Target, an FCD domain-containing protein from Actinomycetes: MSTTLTASDERNIARILDARCALSLGVVDMVVHDLRDEQVAKLRTVAEAAVPDESALDAEMMDLSELTDVVVAFHEVLIGLAENHLLLDMLRGLRIPAAFHQVLPDVGAVDIHAAWSEGRLRIVQCLEARDRDAAAEAVRDYHADIKRRFFERHAGAAR

Starting design, an 89-residue minibinder: MSERRERFERIIEFLKRRFRFFFVMLSDDDDEDTRRRRRILRFILRILDALEEFVDRFGDDDSDELIKAAKFLLRILAAFVRRRRRRRQ

A model of the two together, with the target as the first chain:
Amino acid sequence: MSTTLTASDERNIARILDARCALSLGVVDMVVHDLRDEQVAKLRTVAEAAVPDESALDAEMMDLSELTDVVVAFHEVLIGLAENHLLLDMLRGLRIPAAFHQVLPDVGAVDIHAAWSEGRLRIVQCLEARDRDAAAEAVRDYHADIKRRFFERHAGAAR
Amino acid sequence: MSERRERFERIIEFLKRRFRFFFVMLSDDDDEDTRRRRRILRFILRILDALEEFVDRFGDDDSDELIKAAKFLLRILAAFVRRRRRRRQ
């Protein structure tokens, strides 16, 4: 039995993703030229841990719920680059609803998680280069891709 | 070049990424539990480095011993991951 999202849940997910994108863009703009190498190295480590691995899934070393936990950590480390607990509190108030995570595993192609992991690694790459405009574009692209892939699956399922 | 060797190398790399993640996400607190977990994680990462070198040297051999070692390590890592999920609640 597949999980079904309400129209209210869908609007909330889209609004949360937009708010998280705005928060991430603000942090990038605040910090990109002052990043220490250790901050970016920590972010890269977390981004790499969120890369899905077909062999690990086949060996049952990872399930998609565990992958989601690492993705949550990525965003906390990203917003944490600002070293401002109020921004972390804002991020934590913008929680992705449980319904999103429940639907995602039911539709969960490894390919979708791989594409999203590539988006996170691109954000890291731009921050390693201290390229503000590229990092901002990578953040926008990442959130747009999440919305596009999530809602394309729902549009297809509603038919 | 063995398809099994390549699979074990990918699994080892995945495990190294996961245990590096656990290591960098530990708090900076200087209590005994945090220090103990840091030591355990460093030890696990050293084991994975050694296993990677072993697979690199002998991985084309397809020996049962390599498979047994990888499966044993996977069981340990899975148990460790499940315990950490409880603590995130």

The site was a mostly helical stretch of the target from K42 to V77. It offered a nonpolar patch (V46, A49, V70, A73), loop methionines M61 and M62, and acidic residues including D53, E66 and D69. The binder faced it with helices 1 and 3. All structures and binding outcomes here were computed, and nothing was measured. Each round modified the best design so far, the baseline.

Round 1 tried F14Y in helix 1, where the phenylalanine packed against the target's D53, A56, M61 and M62. The prediction was that engagement with the target would be preserved, and the baseline stayed. Y14 kept only the D53 contact, but a salt bridge appeared between binder R88 and target E76, possibly offsetting the lost packing.

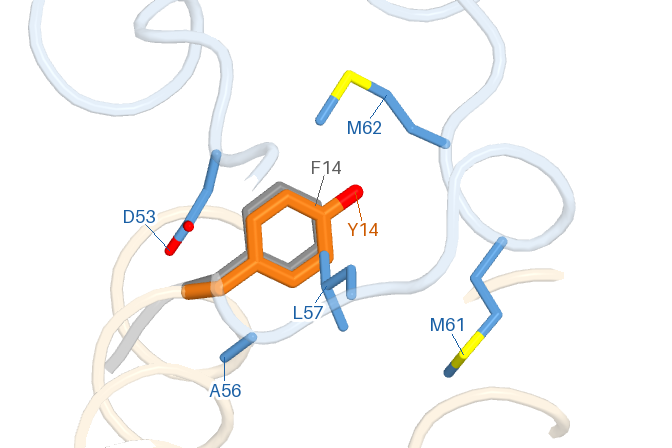
F14Y beside target D53, A56, M61 and M62, with the old side chain gray, the new one orange and the target's residues blue. Each close-up shows one of several predicted models, with close polar atoms joined by dashes; the description keeps to bonds found in a majority of the models.

Round 2 combined R20K, F21D and V24I in helix 1. On the target, R20 grazed T45, F21 covered V46, A49, V70 and A73, and V24 rested on K42 and T45. Together they weakened predicted affinity sharply, and no reliable pose emerged. The main suspect was F21D, since a carboxylate is costly to bury against nonpolar side chains.

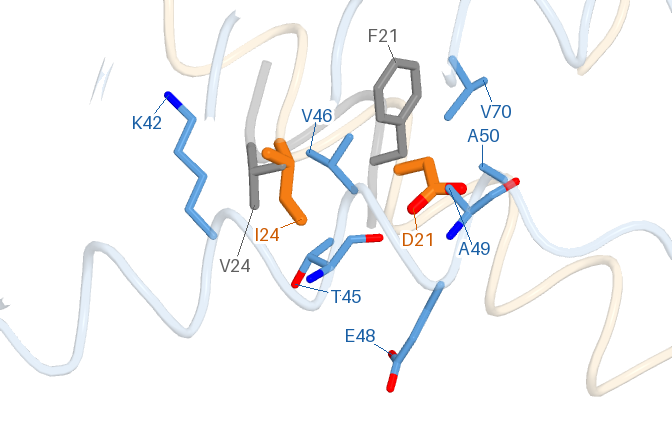
F21D and V24I laid onto the earlier pose, near target K42, T45, V46, A49 and V70.

Round 3 made D33Q in helix 2, at a residue with no steady target contact. The computed effect on binding was an improvement, and this became the baseline. Q33 made no steady contact either, so the interface did not explain the gain. Removing a negative charge may have helped indirectly with such an acidic site.

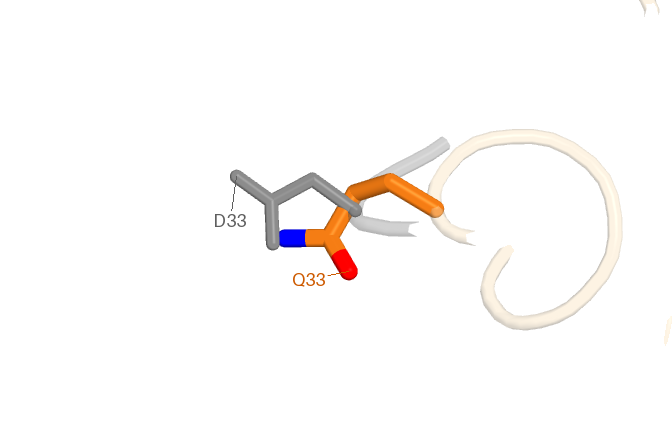
D33Q, with no target residue close enough to draw.

Round 4 brought in I11L, F21L and R88L. I11 brushed the target's M61, F21 sat on its nonpolar patch, and R88, in a binder loop, paired with target E76. All told, the variant was predicted to bind far more weakly, with no dependable pose. Leucine may have been a poor substitute for a broad ring at 21, though the lost charge at 88 could also have mattered.

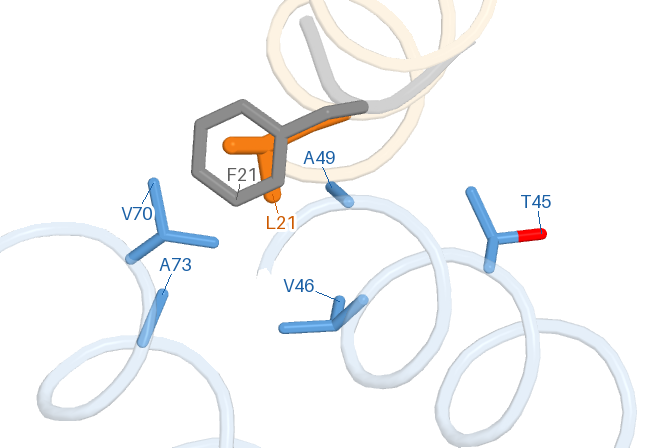
F21L near target T45, V46, A49, V70 and A73.

Round 5 tested F14H, R18Y and R84W. F14 lay against the target's D53, A56, M61 and M62, R18 packed on M62 and salt-bridged E66, and R84 just reached A73. Set against the baseline, this was a much weaker binder in the model. H14 lost target M61, Y18 moved to V70, and W84 found no steady partner. Poorer packing around the methionines was a plausible cause, but no single change could be blamed.

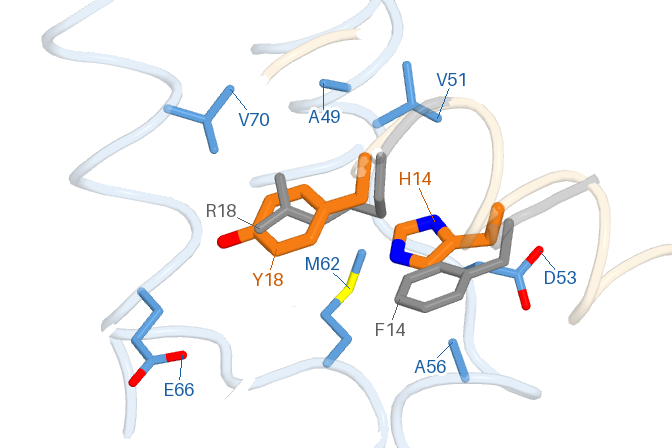
F14H and R18Y near target D53, A56, M62, E66 and V70.

Round 6 paired F14Y with I11P and R84S. F14 had those same partners, while I11 and R84 lightly touched the target's M61 and A73, respectively. The changes made predicted binding weaker. P11 packed on target M61, Y14 gave up D53 but hydrogen-bonded to the M61 backbone, and S84 had no steady contact. As F14Y alone had been neutral earlier, I would suspect the proline, which lacks the backbone NH a helix needs.

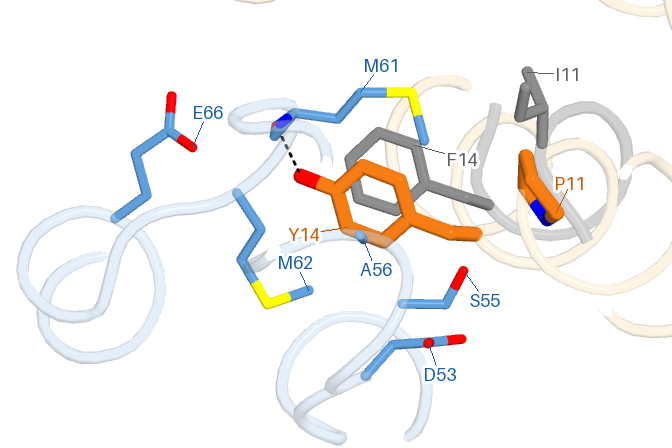
F14Y and I11P near target D53, S55, A56, M61 and M62.

Round 7 was R85M in helix 3, replacing an arginine that salt-bridged the target's D63 and D69. Engagement was expected to hold about steady, so the baseline was kept. M85 packed on target E66, and binder R18 and R82 gained hydrogen bonds to the target backbone at A49 and E60. These may have made up for the missing salt bridges.

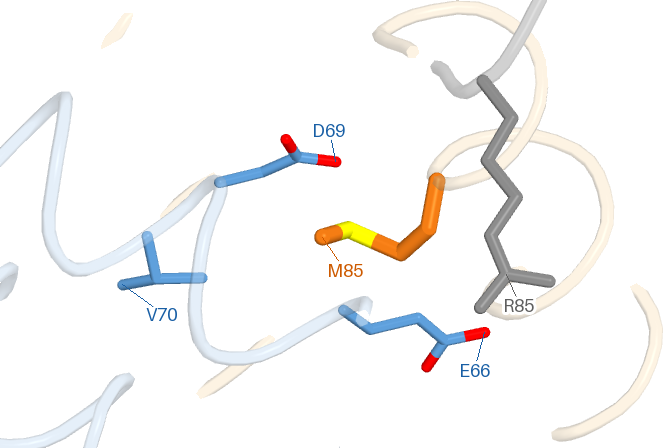
R85M near target E66, D69 and V70, with the old binder laid onto the new pose.

Round 8 combined R18Q, F21Y and F72E. R18 contacted the target's M62 and E66, F21 covered the nonpolar patch, and F72 in helix 3 had no steady target contact. The set improved predicted affinity, and all three were carried forward. Y21 kept the ring's partners, Q18 grazed target A49, and E72 stayed off the interface. Binder I11 reached target S55, A78 took over from L74 on M61, and R82 hydrogen-bonded to the E60 backbone. The binder may have seated better, though the credit could not be divided.

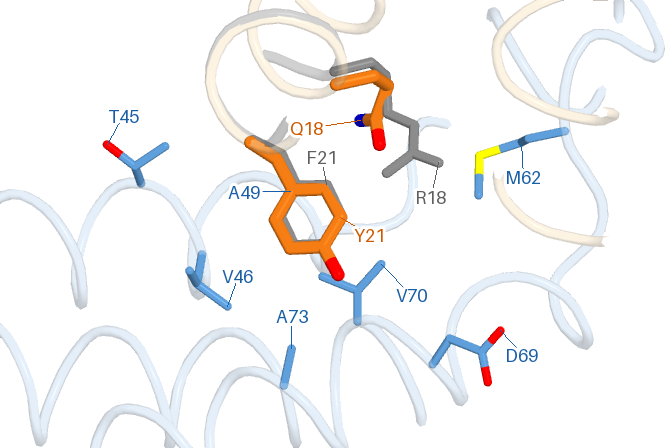
F21Y and R18Q near target V46, A49, M62, V70 and A73.

Round 9 made I67L in helix 3, where the isoleucine had no steady target contact. The modelled effect was neutral, and the change was not kept. L67 also stayed clear, while the salt bridge to target D53 passed from binder R17 to R10. A conservative swap away from the interface probably had little to alter.

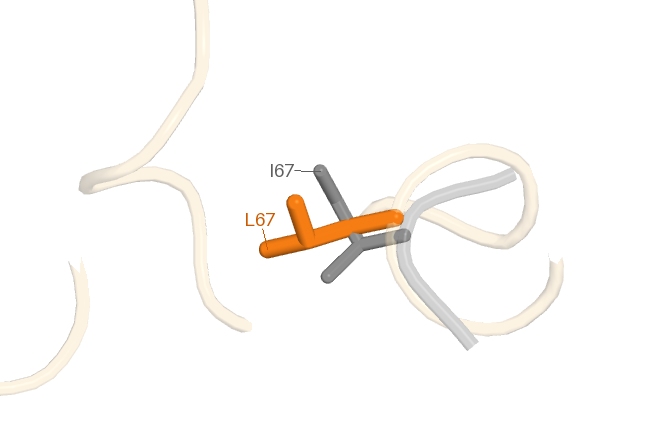
I67L, with no target residue near enough to show.

Round 10 tried T34A, A79R and R82K. T34 and A79 had no steady target contacts, whereas R82 hydrogen-bonded to the target's E60 backbone, packed on M61, M62 and E66, and salt-bridged E66. Overall, the variant was computed to bind more weakly. A34 and R79 engaged nothing steadily, and K82 made only a salt bridge to target D69. Lysine kept the charge but probably could not reproduce the several hydrogen bonds and flat packing surface of arginine's guanidinium.

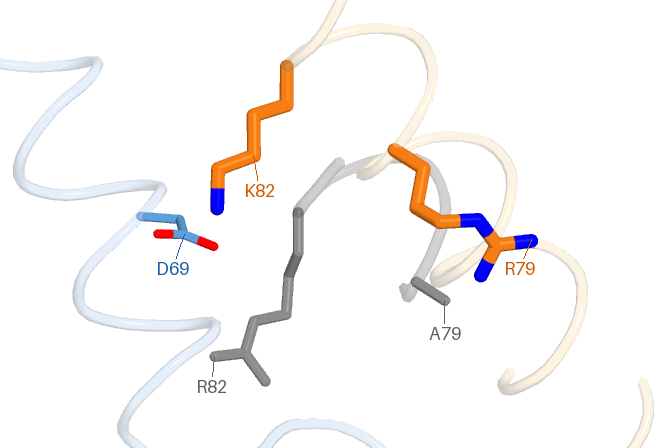
R82K and A79R with target D69, the old binder laid onto the new pose.

Round 11 introduced L41I and I47A in helix 2 and K71Y in helix 3, all at residues without steady target contacts. Compared with the baseline, the variant was a stronger predicted binder, and it took over. I41 and A47 remained off the interface, but Y71 packed on the target's M61. Aromatic rings pair well with methionine, making this the likeliest source of the gain, although it was never tested alone.

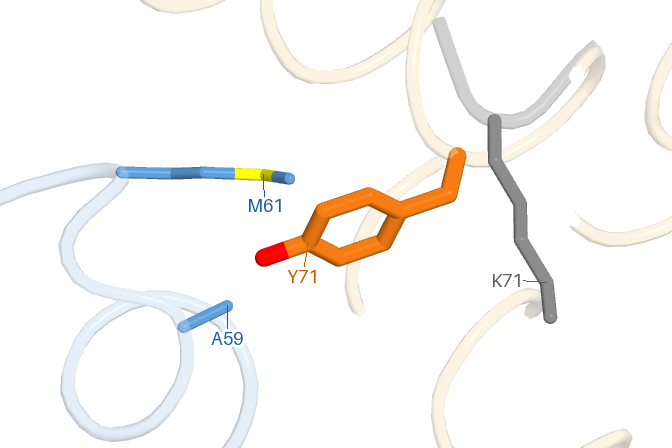
K71Y beside target A59 and M61.

Round 12 was L74V in helix 3, where the leucine was by then packing on the target's M61 again. This one change made predicted binding far weaker. V74 had no steady contact, binder I11 also lost M61, and F14 lost target A56 and M62. Valine is shorter and less favorable in a helix, and it seemed to loosen the whole cluster around the target's loop.

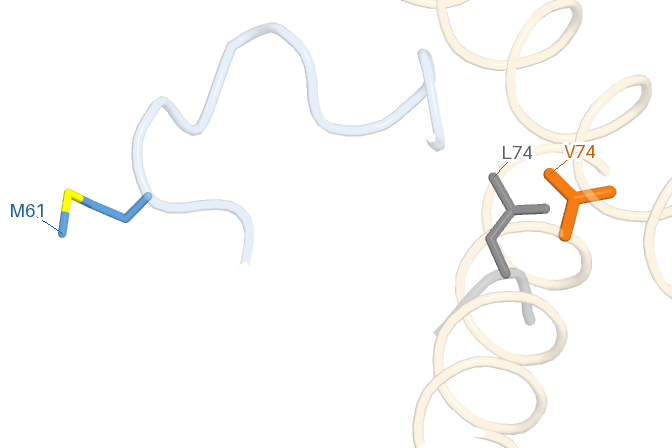
L74V beside target M61.

Round 13 returned to R85M on the newer baseline, where R85 only skimmed the target's A49, E66, L67, D69 and V70. This time engagement was predicted to be impaired. M85 again packed on target E66, and binder R82 gained a salt bridge to D63. The contacts did not explain the difference from round 7, so the value of this arginine apparently depended on the surrounding design.

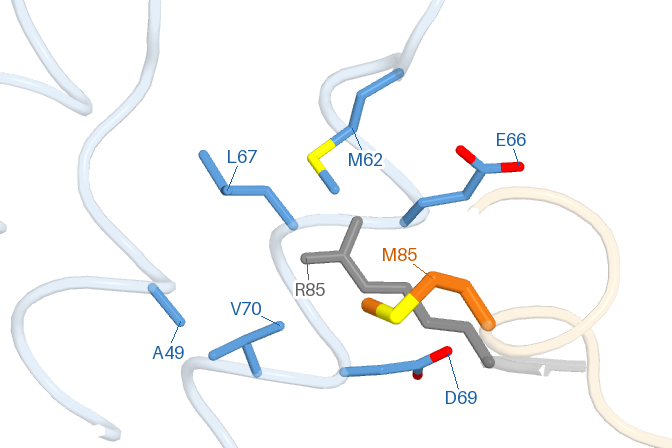
R85M near target A49, E66, L67, D69 and V70.

Round 14 tested A79R alone, at a helix 3 position with no steady target contact. It left predicted affinity about as it was, and the baseline stood. R79 found no partner, though binder Y71 added a contact with target A59. This suggested that A79R had not driven the loss in round 10.

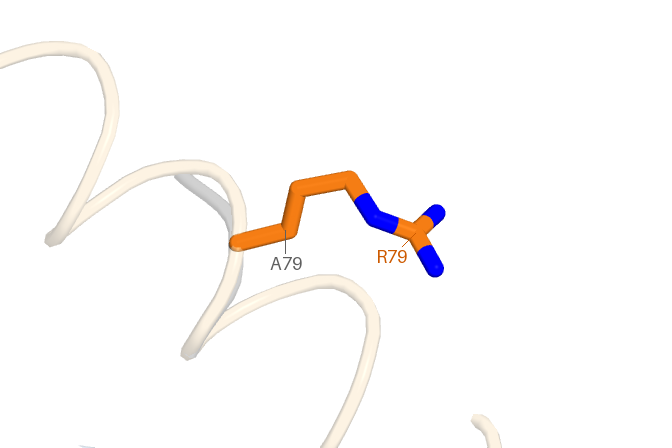
A79R, with no target residue within drawing range.

Round 15 combined R10A, I11T and R85A. R10 salt-bridged the target's D53 and hydrogen-bonded to S55, I11 packed on S55 and M61, and R85 had only glancing contacts. The computed effect was a large reduction in binding. A10 and T11 merely brushed the target around A56, and A85 lost touch. Binder Y71 and R75 came off target M61, and F14 off A56. The smaller side chains probably stripped both polar anchoring and nonpolar cover from this region.

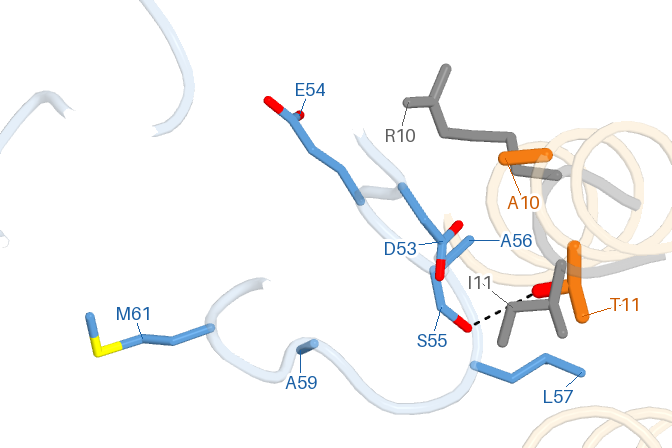
I11T and R10A near target D53, S55, A56 and M61.

Round 16 made R10Q, V24A and R82E. R10 held the target's D53 and S55, V24 rested on K42 and T45, and R82 engaged E60, M61 and E66. Taken together, the variant was expected to bind much more weakly, and it had no trustworthy pose. Removing two arginines and placing a glutamate near target E66 likely replaced attraction with repulsion, while alanine offered less to pack with.

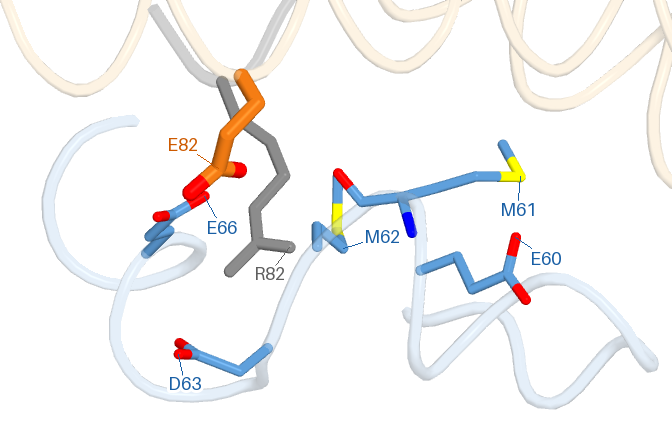
R82E near target E60, M61, D63 and E66.

Round 17 tried R20Y, Y21W and R82V. R20 grazed the target's T45, Y21 covered the nonpolar patch, and R82 engaged E60, M61 and E66. Next to the baseline, this was a far weaker predicted binder, again with no reliable placement. Tryptophan may have been too bulky for the patch, and valine could make none of R82's polar contacts. Either could have been responsible.

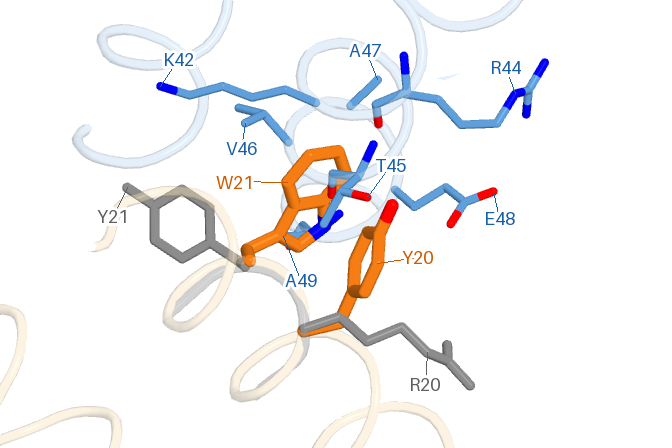
Y21W and R20Y laid onto the earlier pose, near target K42, T45, V46, E48 and A49.

The best design overall came from round 11 and carried R18Q, F21Y, D33Q, L41I, I47A, K71Y and F72E. Its predicted binding was far better than the starting design's, with a confidently modelled interface.

Final design: MSERRERFERIIEFLKRQFRYFFVMLSDDDDEQTRRRRRIIRFILRALDALEEFVDRFGDDDSDELIKAAYELLRILAAFVRRRRRRRQ

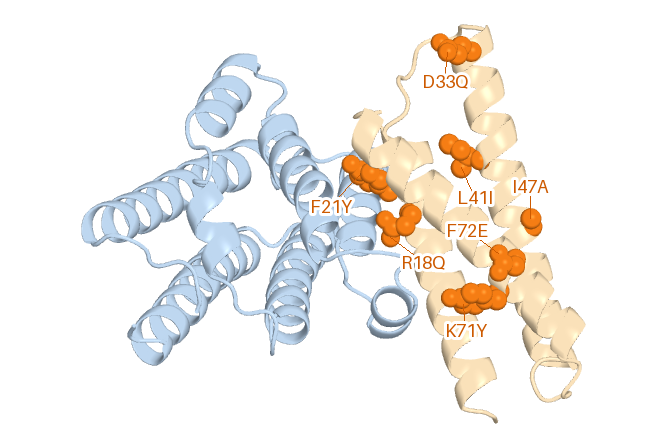
The final complex, with the target pale blue, the binder pale orange and side chains that differ from the start as orange spheres.

For this target, the predictions favored phenylalanine or tyrosine at binder position 21, over the target's V46, A49, V70 and A73, with V24 alongside. They also favored enclosing target M61 with binder I11, Y71, L74, R75 and A78, while an aromatic ring at 14 covered the target's A56 and M62. L74 had the most direct support from a single change.

Around that packing, the models preferred arginines facing the acidic residues: binder R10 at target D53, and R82 and R86 at E66. Binder R17, Q18 and R82 added hydrogen bonds to the target backbone, and R85 was worth keeping in the final design.

The predictions argued against shortening L74 or putting proline in helix 1. Aspartate, leucine or tryptophan at 21, and any replacement tried for R10 or R82, also looked best avoided, though those appeared only in combined changes.